# Mutations in a nanobody against a Tenacibaculum S1 RNA-binding domain-containing protein

Target, an S1 RNA-binding domain-containing protein from Tenacibaculum: MTNKRTIANWEKLKLEIQIGDILYGEVFKVEPYGVYVDINKDFYGIVLAPYIGKRNISLDEFPKLGEKLKVMVIHFSEFNGEFTYVSLSMKKDDIH

Starting nanobody, numbered sequentially along the chain: QVQLVESGGGLVQAGGSLRLSCAASGLSSSIVFVGWFRQAPGKEREFVAAINGGGDTVYADSVKGRFTISRDNSKNTQYLQMNSLKPEDTAVYYCAAIRILPGGYPSAEYYWGQGTQVTVSS

A model of the two together, with the target as the first chain:
């Protein structure tokens, strides 16, 4: 069994998709800070709450579990050289 | 070490106001939000409000319009202004900091304060 979530594969992902790319994904986890999105890659994305649509948002306005989203890649999130998630936006101006 | 210390809880009549404070230390750039959760007796801990370093906010539906979260970055302190309080707001309020786990695991680590009691009497 091969763990595909490695630093080498993270760097390969950055060659496959770029900031500004439009992806389609499915919400697989909903949290107060945002939604986790399966982007059909070895790594998941997160639409943090500010990138759902507006800066002041309530939980009822979040995408639901299983919802399919059009998203834009905005950042490859890293901390101390460790990868975390692909940061995504579903704001209308970003996914236009 | 992330440390969170709440203050400002107390007893208040319905319709009244309170302001909670949370002093934070040890926060890192991997913290995506700081905010408040609450837990009433016999209930699960529930989200109340959160704010990030850029001032973006999220509220639970039950408190939106009545509660306002804010942050003073110079003091590493966040505030929850609670207006139009109702008896159902009675709970222990916990300050929280939320960090997304590295390594591609789809989970977060929560850091909690010890809590401050808010009691709203009718």
């Amino acid at each position: 069994m091969t763990n595909k979530r490695t630093i080498a594969n993270w760097e390969k992902l950055k060659l496959e998709i770029q900031i500004g790319d439009i992806l389609y994904g499915e919400v697989f986890k909903v949290e107060p800070y945002g939604v986790y999105v399966d982007i059909n890659k070895d790594f998941y994305g997160i639409v943090l709450a500010p990138y759902i649509g507006k800066r002041n948002i309530s939980l009822d306005e979040f995408p639901k579990l299983g919802e399919k989203l059009k998203v834009m890649v905005i950042h490859f999130s890293e901390f101390n050289g460790e990868f975390t998630y692909v940061s995504l936006s579903m704001k209308k101006d970003d996914i236009h | 070490q992330v440390q969170l210390v709440e203050s400002g809880g107390g007893l208040v009549q319905a319709g009244g106001s309170l302001r909670l404070s949370c002093a934070a230390s040890g926060l890192s750039s991997s913290i995506v939000f700081v905010g408040w959760f609450r837990q009433a007796p016999g209930k699960e801990r529930e989200f109340v409000a959160a704010i990030n370093g850029g001032g973006d906010t999220v509220y639970a539906d039950s408190v939106k319009g009545r509660f306002t979260i804010s942050r003073d970055n110079s003091k590493n302190t966040q505030y929850l202004q609670m207006n139009s309080l109702k008896p159902e707001d009675t709970a222990v309020y916990y300050c929280a900091a939320i960090r997304i786990l590295p390594g591609g695991y789809p989970s977060a680590e929560y850091y909690w304060g010890q809590g401050t009691q808010v009691t709203v009497s009718s």

All structures and binding effects here are computed rather than measured, and may be mistaken.

## Position 52 of CDR2

The first mutant, N52F, replaces a CDR2 asparagine that only grazes target Pro50. With N52F, binding is predicted to come out stronger than for the starting design. Phe52 lies against target Tyr33, Ala49 and Pro50, while binder Phe33 gains contact with target Pro32 and binder Thr57 hydrogen-bonds to target Asn56. The ring probably covers a nonpolar patch that the small amide leaves open. N52F is carried forward.

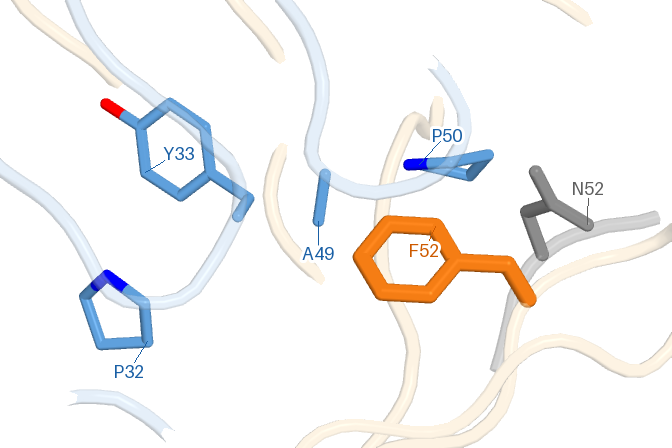
N52F near target Pro32, Tyr33, Ala49 and Pro50, with the old side chain in gray, the new one in orange and target residues in blue. Throughout, dashed lines are the polar contacts of just the one model drawn; the text goes by what most predictions agree on, which may be fewer bonds.

F52D exchanges that ring, and its contacts with target Tyr33, Ala49 and Pro50, for a carboxylate. The predicted effect on affinity is detrimental. Asp52 merely brushes target Pro50 and Tyr51, and binder Phe33 shifts from target Pro32 to Pro50. A short, charged side chain seems ill suited to this patch, and Phe52 stays.

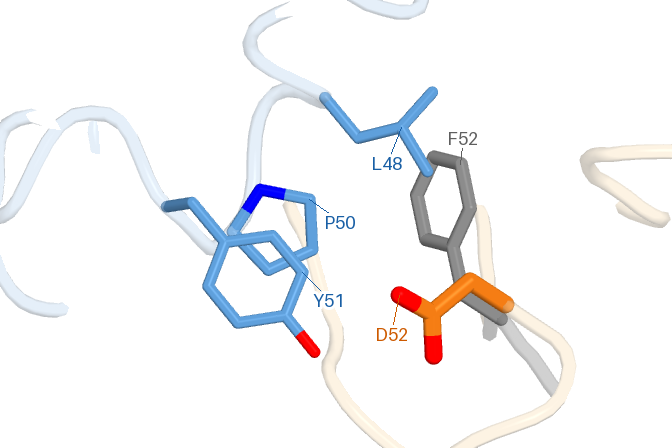
F52D near target Leu48, Pro50 and Tyr51, with the old binder laid onto the new pose.

## CDR3 and the CDR2 strand

L101F enlarges a CDR3 leucine that makes only glancing contact with target Tyr44 and Thr84. With L101F, the binder is expected to grip the target about as well as the best design so far. Phe101 is equally peripheral, so its extra surface probably goes unused. The salt bridge from binder Asp56 to target Arg55 disappears without evident cost. Leu101 is retained.

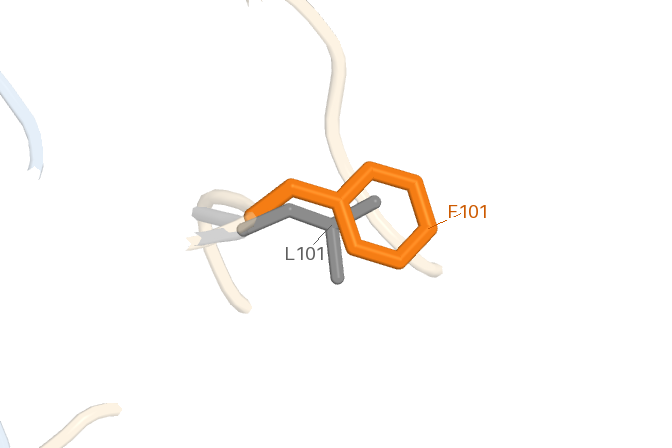
L101F, with no target residue close enough to be drawn.

D56N removes the charge from a CDR2 residue that, in the best design so far, touches target Pro50 and forms a salt bridge with target Arg55. With D56N, predicted binding comes out stronger. Asn56 rests against Pro50 and Arg55, binder Thr57 gains a backbone hydrogen bond with Arg55, and binder Val58 reaches target Leu59. Closer seating of the CDR2 strand may be worth more than the ion pair, which has to compete with water. D56N is kept.

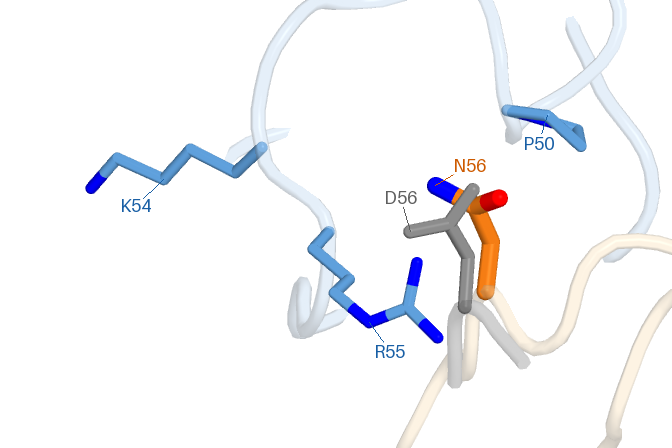
D56N near target Pro50, Lys54 and Arg55.

V58M lengthens the CDR2 valine that nestles among target Ile57, Leu59 and Phe62. Its expected effect on affinity is unfavorable. Met58 still meets Ile57 and Phe62 but trades Leu59 for target Pro32, and binder Tyr59 loses its backbone hydrogen bonds with target Ile57 and Leu59. Valine's compact, branched shape probably fills this site while letting the backbones pair, so Val58 remains.

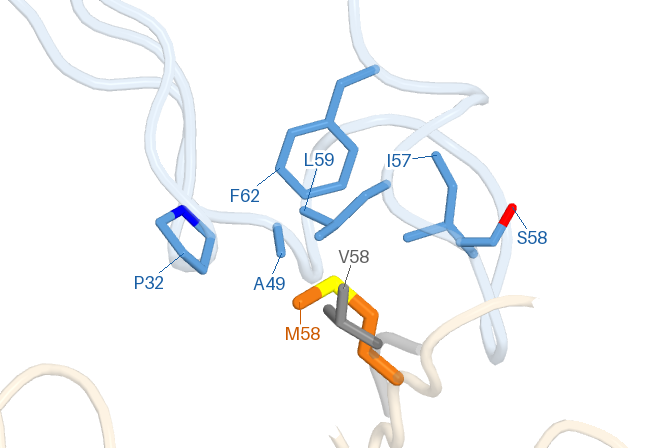
V58M near target Pro32, Ala49, Ile57, Ser58, Leu59 and Phe62.

The next mutant combines F52P and G54L in CDR2, where Phe52 covers target Tyr33, Ala49 and Pro50 and Gly54 sits lightly against target Arg55. With these mutations, the binder is predicted to grip far worse. The complex cannot be modelled reliably, so no new contacts can be assigned. Losing the ring, constraining the backbone with proline and replacing a flexible glycine could each contribute. Neither mutation is adopted.

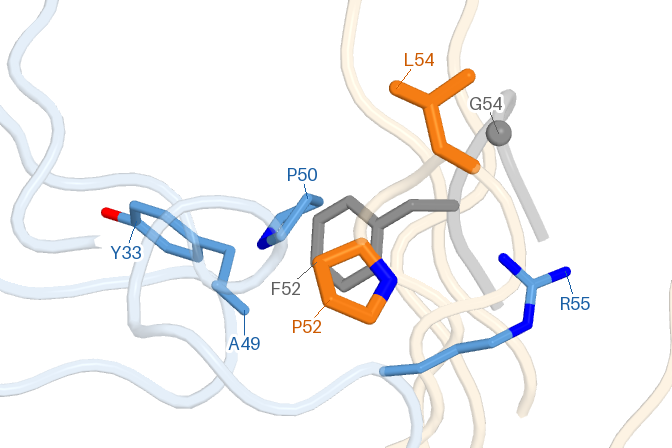
F52P and G54L near target Tyr33, Ala49, Pro50 and Arg55, with the mutant laid onto the earlier design's pose.

N56D, Y105R and S107G come together. Binder Asn56 contacts target Pro50 and Arg55; in CDR3, Tyr105 hydrogen-bonds through its backbone to target Tyr44, and Ser107 skims target Lys29 and Tyr36. Computed binding comes out weaker than for the best design so far. Asp56 restores the salt bridge, Arg105 preserves the backbone bond and Gly107 adds one to Tyr36. However, backbone hydrogen bonds from binder Thr57 to Arg55 and from binder Pro106 to Lys29 are lost. This agrees with the earlier preference for Asn56, although the CDR3 mutations may share responsibility. The set is dropped.

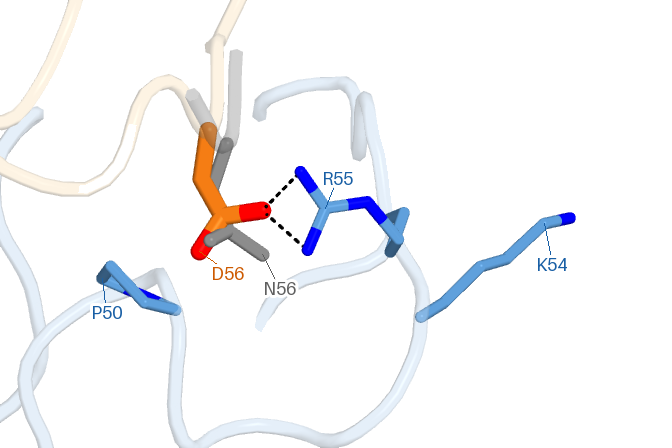
N56D near target Pro50, Lys54 and Arg55.

## CDR1 and neighboring loop positions

F33W enlarges the CDR1 ring that lies against target Pro32 and Tyr33. The modelled effect on affinity is detrimental. Trp33 holds on to target Tyr33 but loses Pro32, suggesting that the broad indole cannot settle against both. The mutation is not kept.

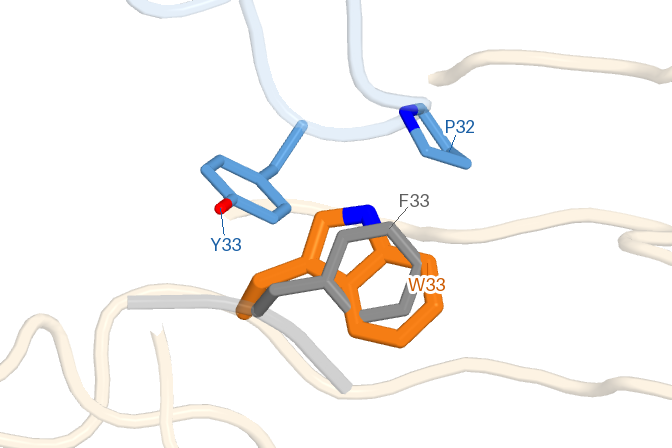
F33W near target Pro32 and Tyr33.

S107Y places a ring in CDR3 where serine scarcely reaches target Lys29 and Tyr36. With S107Y, the binder's predicted grip is about the same. Tyr107 engages those residues no more closely, probably because the position lies at the rim of the interface. Ser107 stays.

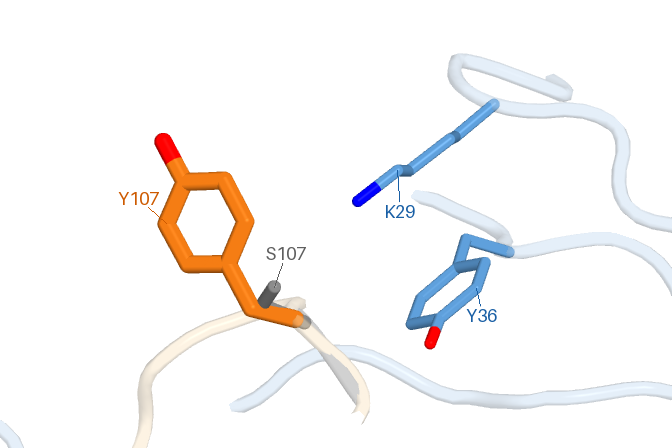
S107Y near target Lys29 and Tyr36.

Another mutant carries S30I, F33V and V58L. In CDR1, Ser30 touches target Phe79 and Phe33 touches target Pro32 and Tyr33, while Val58 in CDR2 contacts target Ile57, Leu59 and Phe62. Binding is predicted to be far weaker than for the best design so far. Ile30 keeps Phe79, Val33 loses Pro32, and Leu58 exchanges Leu59 for target Ser58. Binder Lys64 gains a hydrogen bond to the backbone of target Asn56, but binder Thr57 loses its pairing with target Arg55 and Ile57, as does binder Tyr59 with Ile57. The loosened strand recalls V58M and is a plausible cause, though no mutation is isolated. All are discarded.

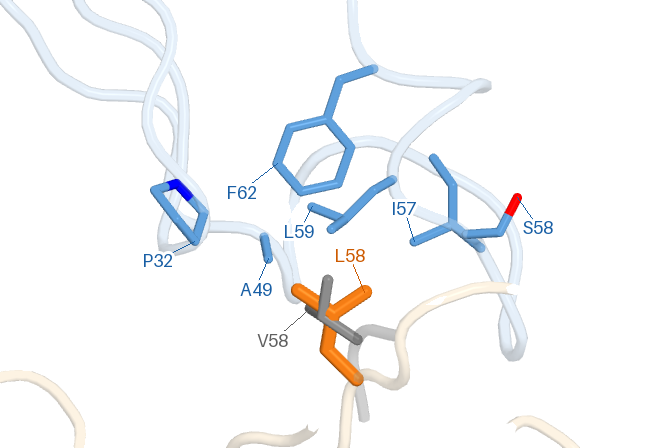
V58L near target Pro32, Ala49, Ile57, Ser58, Leu59 and Phe62.

G55T adds a side chain to a CDR2 glycine in faint contact with target Arg55. Its computed effect on affinity is unfavorable. Thr55 hydrogen-bonds to Arg55, and binder Tyr110 to target Glu31, but binder Phe33 comes away from target Pro32 and Tyr33. A branched residue may reshape the turn and shift the binder, with the polar gains failing to repay the lost packing. Gly55 is retained.

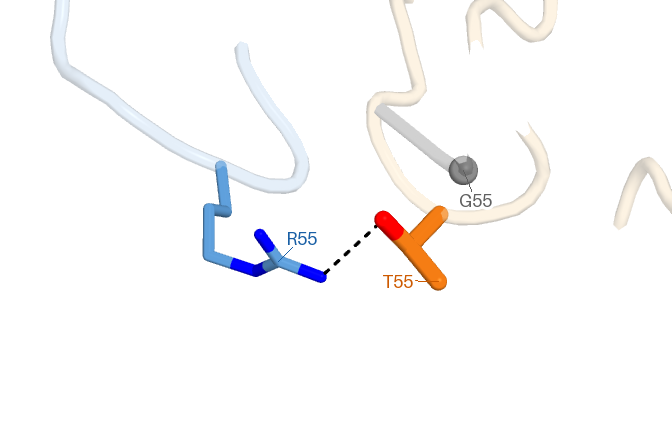
G55T near target Arg55.

S28D and V32I in CDR1 are combined with I98V in CDR3. Beforehand, Ser28 has no consistent partner, Val32 grazes target Tyr85 and Ile98 leans on target Tyr33. With these mutations, the binder is expected to grip the target better. Asp28 lightly meets target Phe79, Val98 maintains the Tyr33 contact, and Ile32 now presses against Tyr33 too. Fuller nonpolar coverage of that ring is a likely explanation, but the individual contributions are unresolved. All three are carried forward.

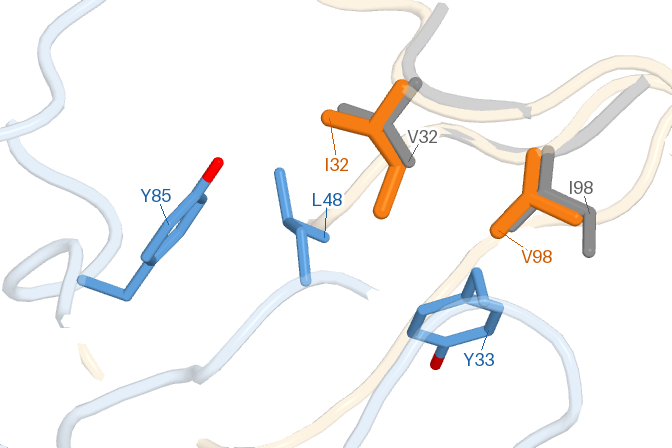
V32I and I98V near target Tyr33, Leu48 and Tyr85.

## Contacts along CDR2 and CDR3

F52Y, V58D and P106W alter separate nonpolar sites. Binder Phe52 covers target Tyr33, Ala49 and Pro50, and binder Val58 meets target Ile57, Leu59 and Phe62. In CDR3, Pro106 sits among target Phe28, Tyr36 and Tyr44, its backbone hydrogen-bonded to target Lys29. Predicted binding comes out far weaker than for the best design so far. Tyr52 loses Tyr33, Asp58 makes only marginal contacts, and Trp106 touches Lys29 but gives up Tyr36 and the hydrogen bond. Binder Gly54 and Thr57 lose their backbone bonds to the target, while binder Tyr110 picks up target Glu31 and Tyr33. A charge in the nonpolar site at position 58 is probably costly, though any of the mutations could contribute. None is kept.

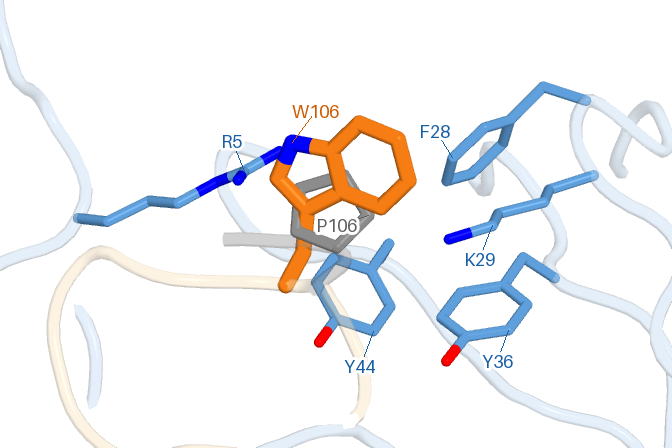
P106W near target Arg5, Phe28, Lys29, Tyr36 and Tyr44.

F33H, Y59Q and P106K introduce a polar residue into each CDR. Binder Phe33 contacts target Pro32 and Tyr33, binder Tyr59 pairs its backbone with target Ile57 and Leu59, and binder Pro106 occupies the aromatic site beside target Lys29. The predicted effect on affinity is strongly detrimental. No dependable binding arrangement emerges, so contacts cannot explain the result. Polar groups at the nonpolar sites of positions 33 and 106 are one possible cause. The mutant is set aside.

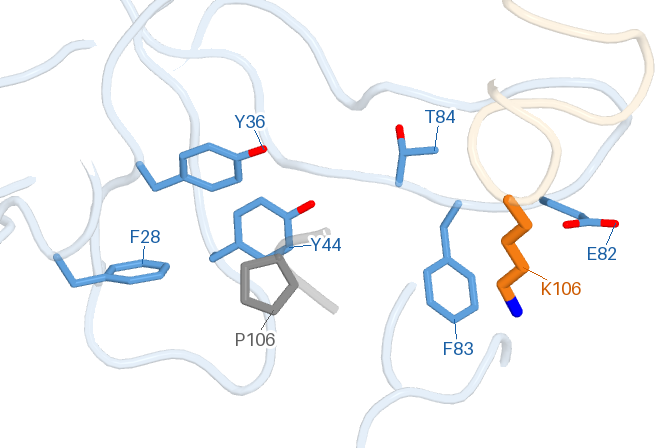
P106K near target Phe28, Tyr36, Tyr44, Glu82, Phe83 and Thr84, with the mutant laid onto the earlier design's pose.

T57Y in CDR2 accompanies I100V and G103W in CDR3. Binder Thr57 pairs with the backbone of target Arg55 and Ile57 and hydrogen-bonds to target Asn56. Ile100 contacts target Tyr33, Ile46 and Tyr85, and Gly103 pairs with the backbone of target Phe83. This binder is modelled to grip the target worse. The backbone bonds survive, Trp103 adds contacts with target Ile7, Glu82 and Phe83, and binder Asp61 hydrogen-bonds to target Ser58. However, Tyr57 touches Asn56 without a hydrogen bond, and the shorter Val100 misses Tyr33. These losses may outweigh the added surface, and the mutations are not adopted.

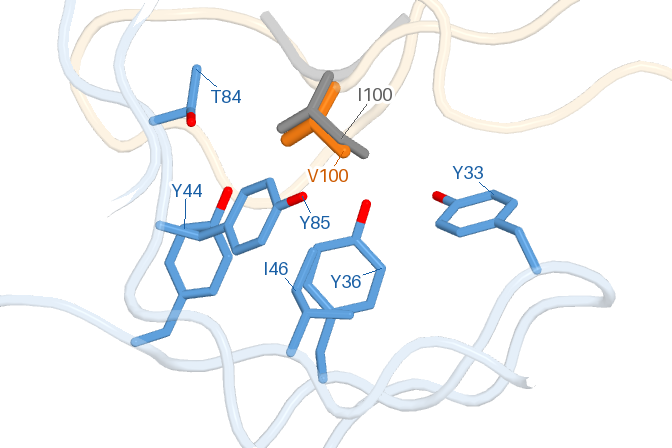
I100V near target Tyr33, Tyr36, Tyr44, Ile46, Thr84 and Tyr85.

## Residues around target Tyr33 and the interface rim

F33M and Y59W replace the CDR1 ring against target Pro32 and Tyr33 and the CDR2 residue whose backbone pairs with target Ile57 and Leu59. With this pair, predicted binding comes out stronger than for the best design so far. Met33 and Trp59 keep those same partners, and binder Asp61 loses a hydrogen bond to the backbone of target Asp60. The contacts do not explain the gain. Flexible methionine may fit more closely, or tryptophan may support the strand, but neither is tested alone. Both are carried forward.

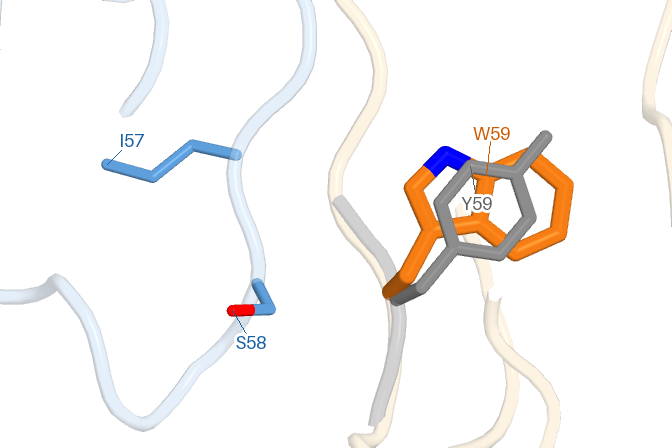
Y59W near target Ile57 and Ser58.

D28G and V98I change binder Asp28, which by now rests on target Phe79, and binder Val98, which contacts target Tyr33. No clear effect on affinity is expected. Gly28 has no stable contact, while Ile98 meets Tyr33 as valine does. Unless the mutations offset each other, both positions are tolerant, which points indirectly to Ile32 as the source of the earlier gain. Asp28 and Val98 remain.

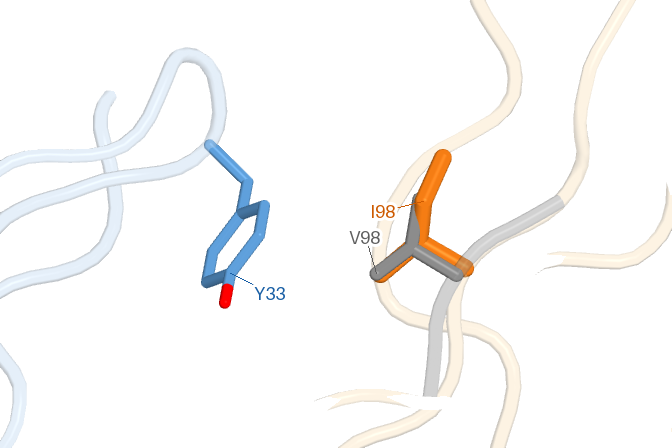
V98I near target Tyr33.

S30P and S107K replace a CDR1 serine against target Phe79 and a CDR3 serine that brushes target Lys29, Tyr36 and Tyr44. With these mutations, the predicted grip is about the same. Pro30 keeps the Phe79 contact, although binder Asp28 loses it, and Lys107 remains peripheral. These edge positions appear to contribute little through their side chains, and the serines stay.

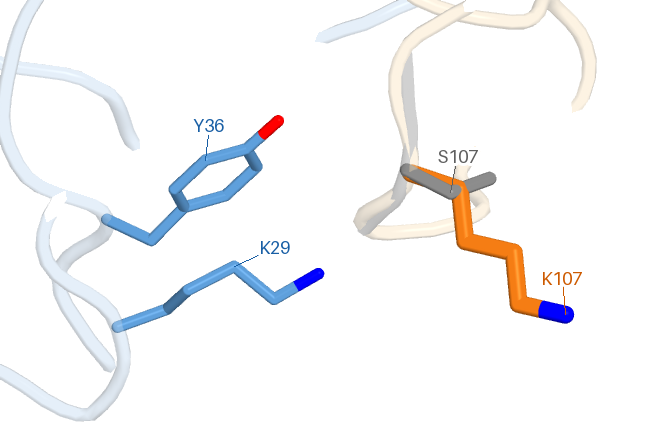
S107K near target Lys29 and Tyr36.

## The interface as a whole

The best design overall is the F33M and Y59W mutant, which also carries S28D, V32I, N52F, D56N and I98V. It is predicted to bind far better than the starting nanobody, and its interface is modelled with confidence.

Final sequence: QVQLVESGGGLVQAGGSLRLSCAASGLDSSIIMVGWFRQAPGKEREFVAAIFGGGNTVWADSVKGRFTISRDNSKNTQYLQMNSLKPEDTAVYYCAAVRILPGGYPSAEYYWGQGTQVTVSS

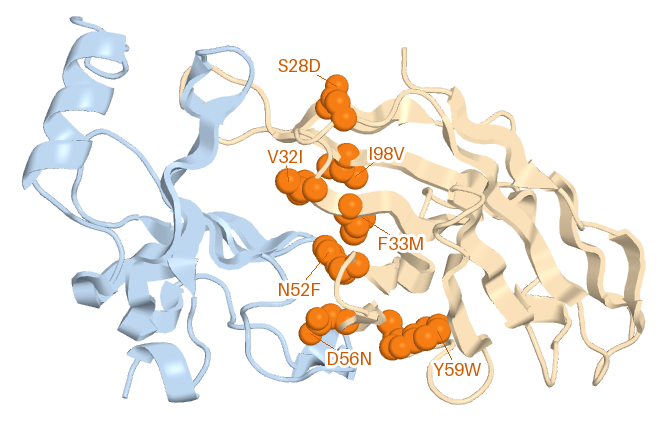
The whole final complex, with the target in pale blue, the binder in pale orange and side chains that differ from the start as orange spheres.

The predictions favor nonpolar coverage of target Pro32, Tyr33, Ala49 and Pro50. This comes from phenylalanine at binder position 52, isoleucine at 32, valine or isoleucine at 98, and methionine or phenylalanine at 33, supported by framework Phe37 and Phe47. Aspartate at 52 and tryptophan at 33 are disfavored.

They also favor intact backbone pairing between binder residues 57 to 59 and target Arg55, Ile57 and Leu59. Binder position 58 is best left as a compact valine, since every replacement accompanies lost pairing, and a large aromatic residue is accommodated at 59. Neutral asparagine at binder position 56 and glycine at 55 are preferred to residues offering a salt bridge or side-chain hydrogen bond to target Arg55.

In CDR3, the favored designs keep Ile100 against target Tyr33, Ile46 and Tyr85, Gly103 paired with target Phe83, and Pro106 among target Phe28, Tyr36 and Tyr44, although these positions are varied only in combinations. Binder positions 28, 30, 101 and 107 appear tolerant and offer little predicted gain. Above all, the predictions argue against adding bulk or polar contacts at the expense of the paired strand or the packing around target Pro32 and Tyr33.